Researcher: Our target is an ASCH domain-containing protein, or possibly one domain of it, and the binder is an 84-residue minibinder.

Target sequence: MPKRIWFKPDCIKWIREGIKTTTFRNTKRNGVYDVAKGSWFNATPIGLRLKLTPTNLMSGENVINKHYEIEGQFKSPQEFRGWLEKVGLELPTAGWLNEIKVLTRGE

Starting design: QFHLSISEIIERQYKKLMAFAKEVLRLAERVGSKELVRKVKEIMERIDRVYRKDGKTESMLYEFTEKFSELEDIYEEIEKIRNQ

Modelled complex:
């Protein structure tokens, strides 16, 4: 079975729309991933399948300041920070930027 | 009823996640990787910080899924070291 990956709902929308083409994670994400919802042991695939390719190790601050446009529908670093606070996400201090290629969009 | 409450799911996930983290920590120590030991300890600290928040929420489940994924990646890295 492919590995699984979770996203906040806004991110799923942005991935399907082609706006979000990277995801920043604490570890390298390499290969085919099924997007899931629910808990780790009770996960349900949503029909969205991705190919992830690690590109660069970088700081979370660098992602916010220089890559906000490809992490989501953000017009500025400040908008990205505001969204992170709103959804309760904290970026790793350092991590891997991973390219997203949609293999199966689902519904 | 067959349904578990979100609180019950979080409690089960926390216990399993910490058990897995302790296993990965032991393995990282055994292969002698100070960097992986540090990473696992940081992950364990983050799990506890999330768990200690008031209320059991979907956001906690999201955080736990990420920490499981991170630990699996570290476990795979340890296995590569052992197989060299």
């Amino acid at each position: 079975m492919p590995k699984r990956i979770w996203f906040k709902p806004d991110c799923i929308k942005w991935i399907r729309e082609g706006i979000k083409t990277t995801t920043f994670r604490n570890t390298k994400r390499n290969g085919v991933y099924d997007v899931a919802k629910g808990s780790w042991f009770n996960a349900t695939p949503i029909g969205l399948r991705l190919k992830l390719t690690p590109t660069n190790l970088m700081s979370g601050e660098n992602v916010i300041n220089k890559h906000y446009e490809i992490e989501g529908q953000f017009k500025s670093p400040q908008e990205f920070r505001g969204w992170l606070e709103k959804v309760g996400l904290e970026l790793p201090t350092a991590g891997w930027l991973n390219e997203i290629k949609v293999l199966t969009r689902g519904e | 009823q067959f349904h578990l409450s979100i609180s019950e799911i979080i409690e089960r996930q926390y216990k399993k996640l910490m058990a897995f983290a302790k296993e990965v920590l032991r393995l990282a120590e055994r292969v002698g990787s100070k960097e992986l030991v540090r990473k696992v300890k940081e992950i364990m600290e983050r799990i506890d910080r999330v768990y200690r928040k008031d209320g059991k929420t979907e956001s906690m489940l999201y955080e736990f899924t990420e920490k499981f994924s991170e630990l699996e990646d570290i476990y795979e890295e340890i296995e590569k070291i052992r197989n060299q």

How does the design sit?

Modeller: Every structure and binding outcome here is predicted by computation, not measured. The binder lies mainly along its third helix. Its Tyr62 rests against target Trp6, Phe7, Lys8 and Leu89, Thr65 against Trp6, Ser39 and Trp40, and Phe68 against Trp40 and Phe41. Its acidic Glu66, Asp73 and Glu76 pair with a basic target patch of Lys3, Arg25 and Arg29. From helix 1, Gln13 and Lys16 reach target Phe41, while Arg46 in helix 2 pairs with target Glu90. This is our template until something scores above it.

Researcher: The first round mutates binder Ile9 to Gln and Glu76 to His. What happens?

Modeller: A large predicted loss. Ile9 only grazed target Ser39, and Gln9 holds nothing steadily. His76 gives up the salt bridge to target Lys3, which binder Asp73 also loses. Neither mutation can be singled out.

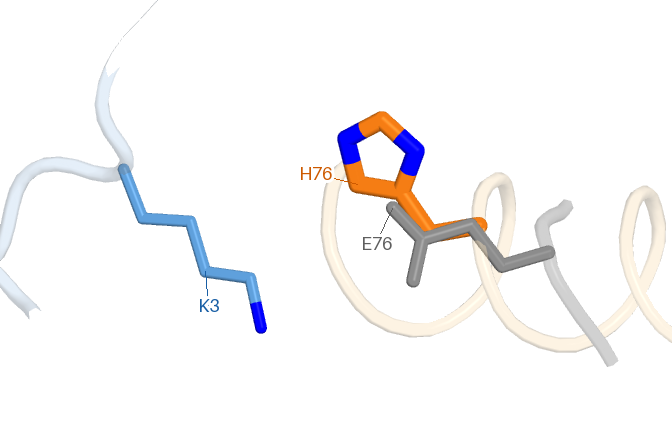
Glu76 to His near target Lys3, with the old side chain gray, the new one orange and the target blue. The close-ups each come from a single predicted structure, whose polar contacts are dashed; the description keeps to bonds found in a majority of the models.

Researcher: What about Arg49 to Pro with Glu76 to Arg?

Modeller: That scores far below the template, with no reliable placement on the target. Proline may disrupt helix 2, and arginine puts a positive charge where Glu76 paired with target Lys3.

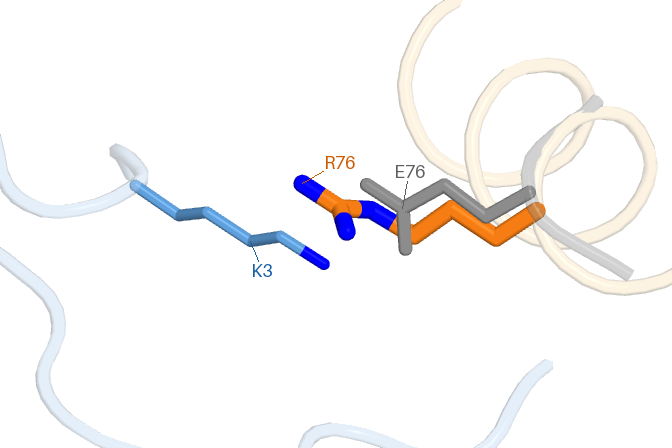
Glu76 to Arg near target Lys3, with the variant overlaid on the earlier pose.

Researcher: Gln13 to His, Lys16 to Arg and Thr65 to Asn?

Modeller: A poorer predicted binder. His13 keeps the hydrogen bond to target Ser39, Arg16 lies against target Trp40 and Phe41, and Asn65 adds hydrogen bonds to the backbone of target Gly38 and Trp40. Binder Arg46 loses target Glu90, and Tyr62 loses target Trp6, but the cause is unclear.

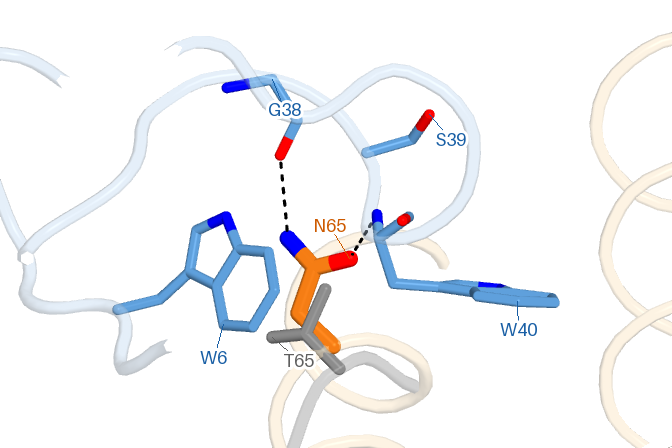
Thr65 to Asn beside target Trp6, Gly38, Ser39 and Trp40.

Researcher: And Gln13 to Asn with Thr65 to Asn?

Modeller: A predicted gain, and the new template. Asn13 still touches target Phe41 and now hydrogen-bonds to Trp40 as well as Ser39. Asn65 keeps threonine's neighbours and bonds to the backbone of target Gly38 and Trp40; its amide can both donate and accept, which suits a loop's exposed backbone. Binder Lys16 and Leu17 also meet target Trp40. Since the previous round also had Asn65, the difference between them lies at positions 13 and 16.

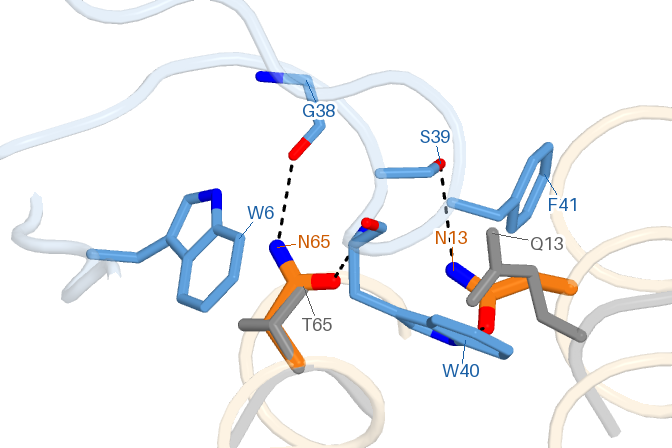
Thr65 to Asn and Gln13 to Asn with target Trp6, Gly38, Ser39, Trp40 and Phe41.

Researcher: How do Leu17 to Ile and Tyr62 to Gly fare?

Modeller: They are expected to hurt badly. Ile17 loses target Trp40, and Gly62 has no side chain to fill the site formed by target Trp6, Phe7, Lys8 and Leu89. Removing the ring is the likelier cause, and glycine also tends to weaken helices.

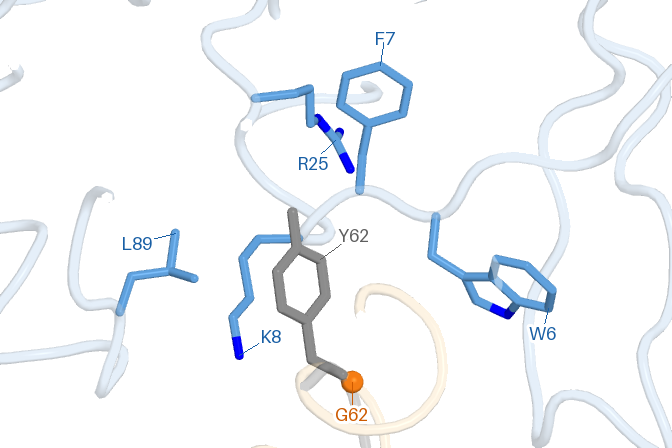
Tyr62 to Gly with target Trp6, Phe7, Lys8, Arg25 and Leu89.

Researcher: Tyr62 to Val and Asn65 to Trp?

Modeller: Predicted to be very damaging, and the binder's position becomes uncertain. Valine is probably too short for the tyrosine's site, while tryptophan may crowd the target loop where Asn65 bonded to the backbone.

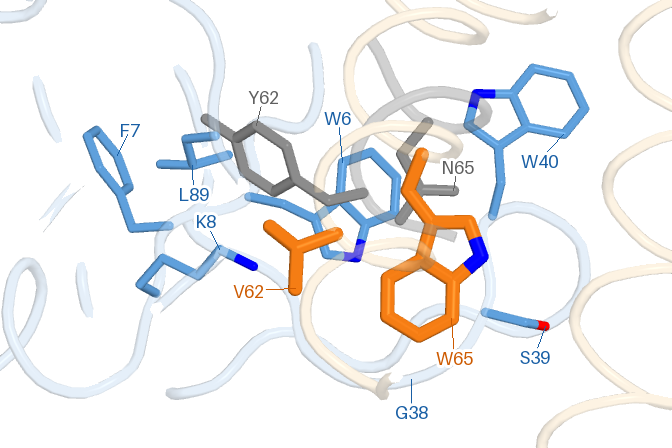
Asn65 to Trp and Tyr62 to Val amid target Trp6, Phe7, Lys8, the Gly38 to Trp40 stretch and Leu89.

Researcher: Next come Asn13 to Leu, Glu66 to Gln and Asp73 to Glu.

Modeller: Together they score below the template. Leu13 stays against target Ser39 and Phe41, but its side chain cannot hydrogen-bond. Gln66 trades salt bridges with target Arg25 and Arg29 for a hydrogen bond to Arg25. The longer Glu73 keeps target Lys3 and reaches Thr27, Arg29 and Tyr33. Meanwhile binder Ser59 loses its bonds to target Lys8, Val87 and Gly88, so the costs may be spread out.

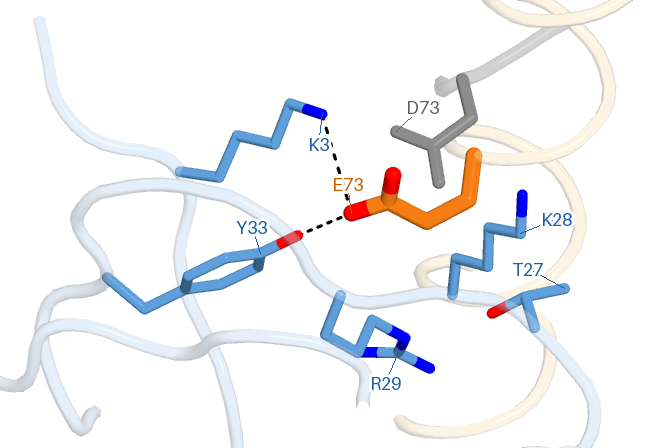
Asp73 to Glu with target Lys3, Thr27, Lys28, Arg29 and Tyr33.

Researcher: Leu17 to Val, Phe68 to Glu and Glu70 to Phe?

Modeller: A much poorer predicted binder, without a dependable pose. Leu17 and Phe68 both leaned on target Trp40, which a shorter side chain and a charged one probably cover less well. Phe70 cannot reproduce glutamate's hydrogen bond to target Asn26.

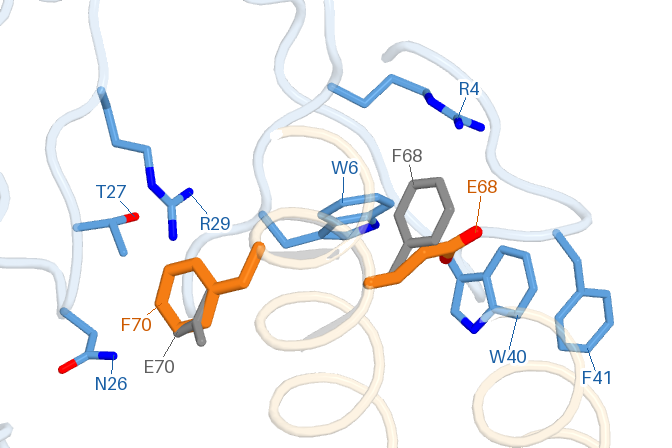
Glu70 to Phe and Phe68 to Glu, overlaid on the earlier pose, near target Asn26, Thr27, Trp40 and Phe41.

Researcher: What follows from Arg46 to Ser and Glu70 to Ala?

Modeller: A steep predicted loss. Ser46 drops the salt bridge to target Glu90, and Ala70 leaves target Asn26 and Thr27. Both seem too short to reach, though their separate costs are unknown.

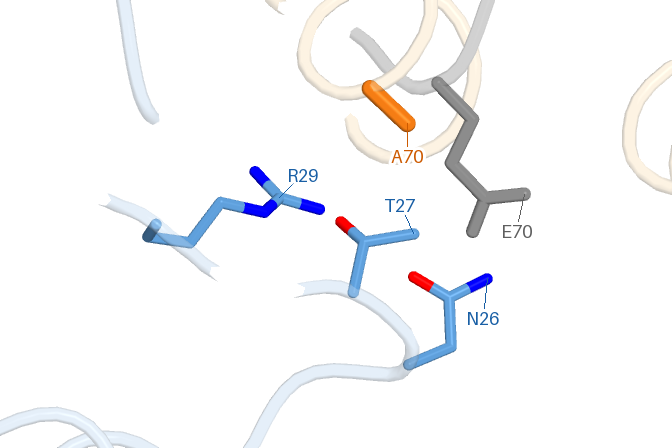
Glu70 to Ala near target Asn26, Thr27 and Arg29.

Researcher: Asn13 to Phe, Lys16 to Met and Asn65 to Tyr?

Modeller: These are expected to hurt greatly, and no convincing complex emerges. All three residues contacted target Trp40. Replacing the asparagines with rings removes their amides and probably overfills the space around that loop.

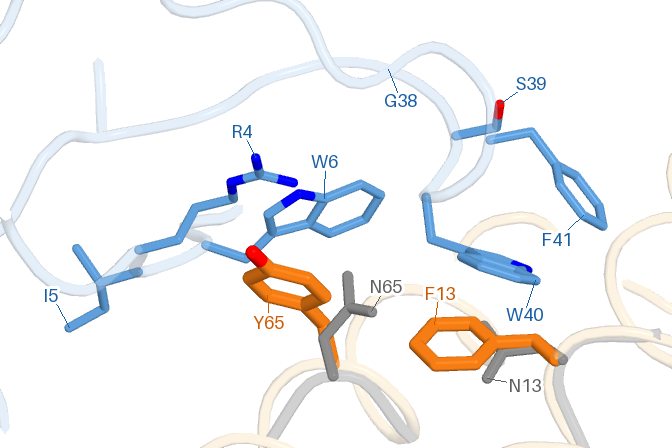
Asn65 to Tyr and Asn13 to Phe near target Trp6, Gly38, Ser39, Trp40 and Phe41.

Researcher: Now Arg12 to Ile, Glu66 to Val and Glu76 to His.

Modeller: This is predicted to be advantageous, and it becomes the template. Ile12 lets go of target Phe41, Val66 only brushes target Arg25, and His76 rests against target Lys3 without a salt bridge. Elsewhere, binder Phe68 gains target Arg4, while Ser69 bonds to that residue's backbone and meets Trp6. Helix 3 may sit better against this target strand, but no single mutation earns the credit. His76 and those Ser69 contacts also appeared in the first round, so they are not sufficient alone.

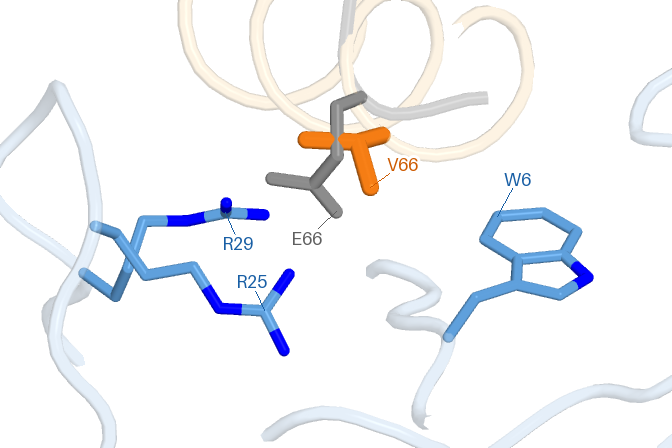
Glu66 to Val with target Trp6, Arg25 and Arg29.

Researcher: Lys16 to Gln, Ser59 to His and Asn65 to Leu?

Modeller: They score far below the new template, and the pose is unresolved. Leucine is close to asparagine in size but cannot make its bonds to the target backbone. Histidine may be too bulky where Ser59 bonded to the backbone of target Val87 and Gly88, and Gln16 shortens the side chain lying on target Trp40 and Phe41.

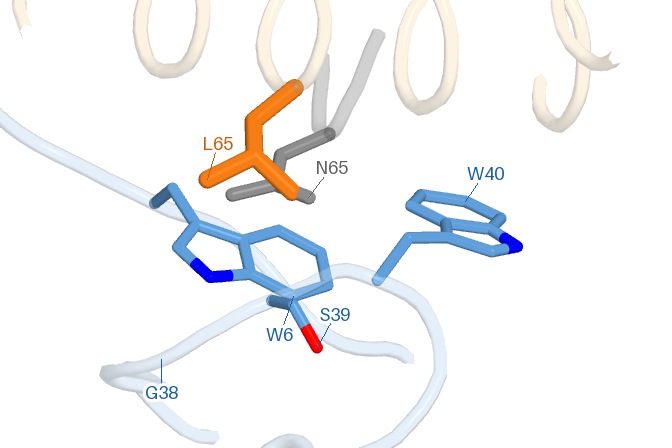
Asn65 to Leu beside target Trp6, Gly38, Ser39 and Trp40.

Researcher: How about Gln1 to His and Glu29 to Lys?

Modeller: Predicted to be tolerated, with essentially no change, so the template stays. Neither the terminal residue nor position 29 in helix 1 engages the target steadily, before or after.

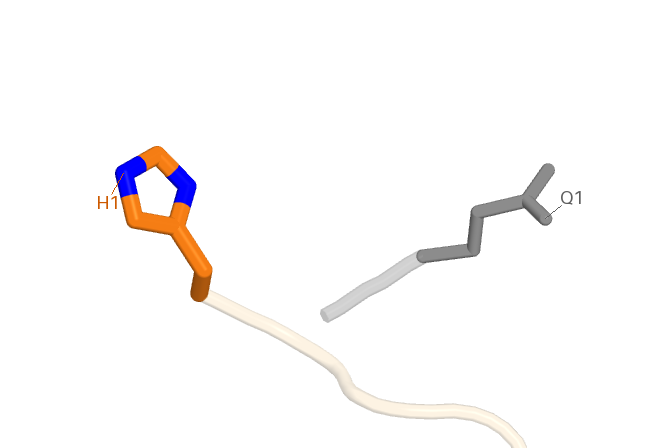
Gln1 to His, with the old binder overlaid on the new pose and no target residue close enough to draw.

Researcher: Tyr62 to Arg and Phe68 to Ile?

Modeller: A heavy predicted loss, leaving no trustworthy pose. Tyr62 filled its site and bonded to the backbone of target Trp6, while Phe68 spanned target Arg4, Trp6 and Trp40. A flexible, charged side chain and a smaller, branched one probably replace those flat rings poorly.

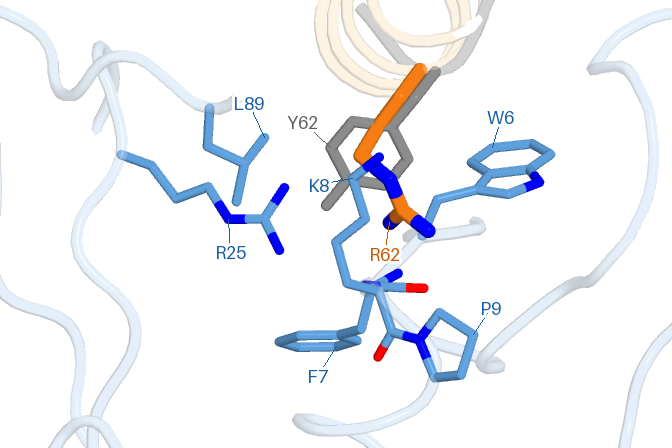
Tyr62 to Arg, overlaid on the earlier pose, near target Trp6, Phe7, Lys8, Pro9, Arg25 and Leu89.

Researcher: Ser7 to Ala and Glu42 to Ala?

Modeller: That scores level with the template and is not carried forward. These positions, in helices 1 and 2, have no lasting target contact with either side chain.

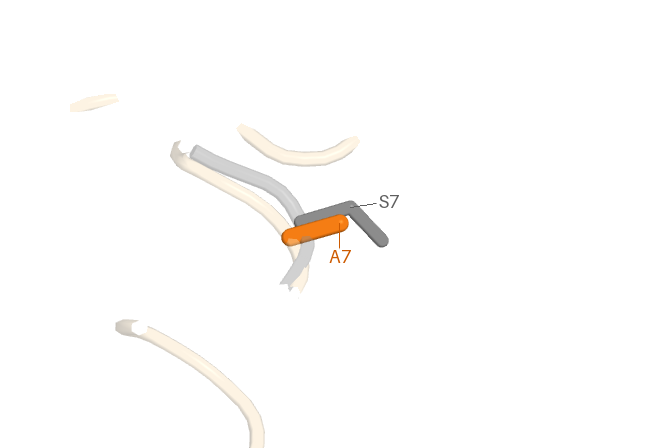
Ser7 to Ala, with no target residue near enough to draw.

Researcher: What do Tyr62 to Phe and Ser69 to Asp do?

Modeller: They give a far poorer predicted binder. Phe62 keeps the ring's neighbours but, lacking the hydroxyl, loses the bond to the backbone of target Trp6. Asp69 forms a salt bridge with target Arg29 yet gives up Trp6 and the Arg4 backbone, and binder Phe68 loses both those residues too. The new charge pair apparently cannot compensate for the poorer fit along the strand.

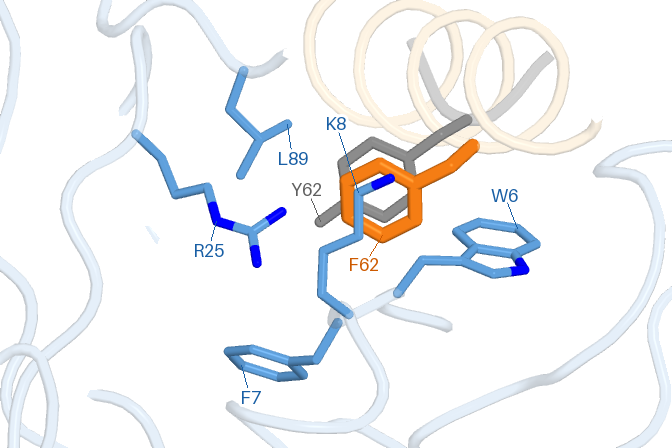
Tyr62 to Phe with target Trp6, Phe7, Lys8, Arg25 and Leu89.

Researcher: Lys16 to Tyr and Arg46 to Thr?

Modeller: Predicted to be severely damaging. Tyr16 still lies on target Trp40 and Phe41, Thr46 loses arginine's contact with target Asn26, and binder Ser69 slips off target Trp6. These modest changes do not readily explain so large a drop.

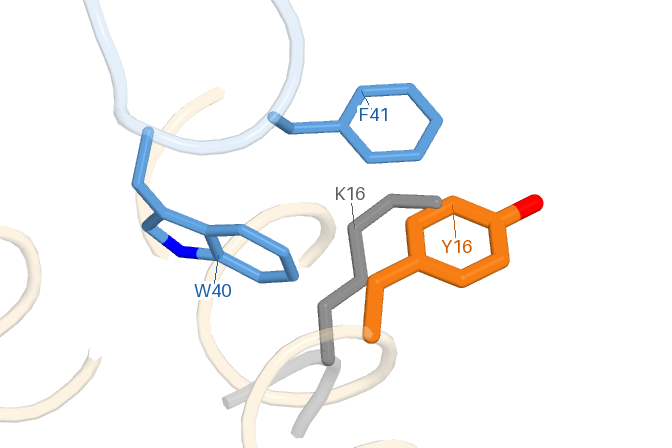
Lys16 to Tyr against target Trp40 and Phe41.

Researcher: And Lys16 to Met with Asn65 to Ile?

Modeller: A large predicted loss, with no settled pose. Methionine removes a charge that may favor the rings of target Trp40 and Phe41, and isoleucine cannot make asparagine's bonds to the backbone of target Gly38 and Trp40.

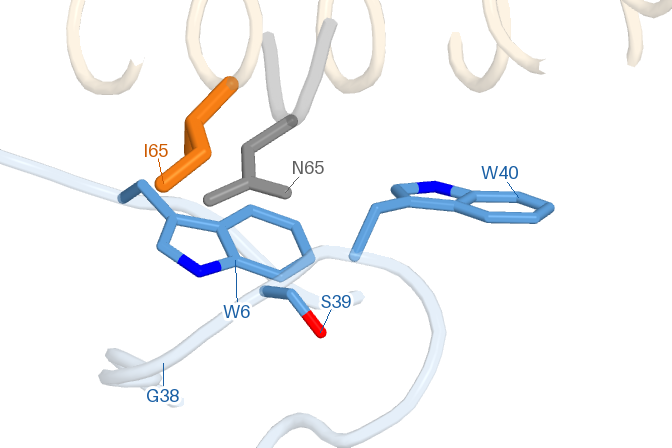
Asn65 to Ile beside target Trp6, Gly38, Ser39 and Trp40.

Researcher: Which design comes out best overall?

Modeller: The template from round eleven, carrying Arg12 to Ile, Gln13 to Asn, Thr65 to Asn, Glu66 to Val and Glu76 to His. It is a far better predicted binder than the start, with a confidently modelled interface.

Final design: QFHLSISEIIEINYKKLMAFAKEVLRLAERVGSKELVRKVKEIMERIDRVYRKDGKTESMLYEFNVKFSELEDIYHEIEKIRNQ

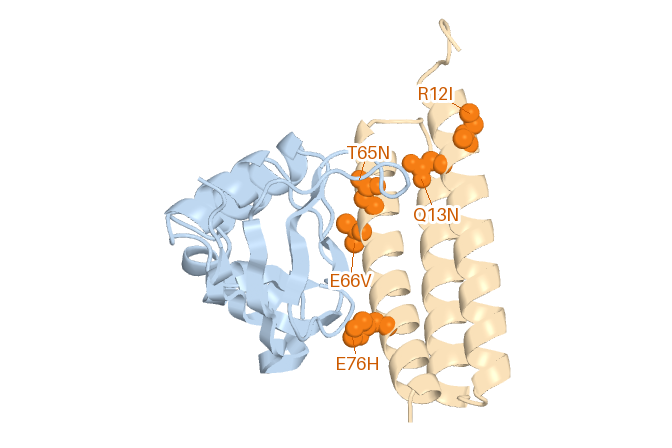
The whole final complex, with the target pale blue, the binder pale orange and side chains differing from the start as orange spheres.

Researcher: So what does this target want from a binder?

Modeller: Mutations came in groups, so single-position preferences are inferences. The predictions favor aromatic rings combined with short polar side chains that reach the target backbone. On helix 3, that means Tyr62 against target Trp6, Phe7, Lys8 and Leu89, and Phe68 across target Arg4, Trp6 and Trp40. Ser59 bonds to the target backbone at Val87 and Gly88, Asn65 at Gly38 and Trp40, and Ser69 at Arg4.

On helix 1, they favor Asn13, Lys16 and Leu17 around target Trp40 and Phe41. Acidic Glu72 and Asp73 complement target Lys3, Arg4 and Arg29, while Arg46 and Glu70 reach target Asn26 and Thr27. Salt bridges at binder positions 66 and 76 appear dispensable.

They disfavor replacing Tyr62 or Phe68, putting hydrophobic or bulky residues at 13 or 65, and shortening Arg46 or Glu70. Every variant that changed Lys16 also scored below its template, whereas the substitutions away from the interface at 1, 7, 29 and 42 made little predicted difference.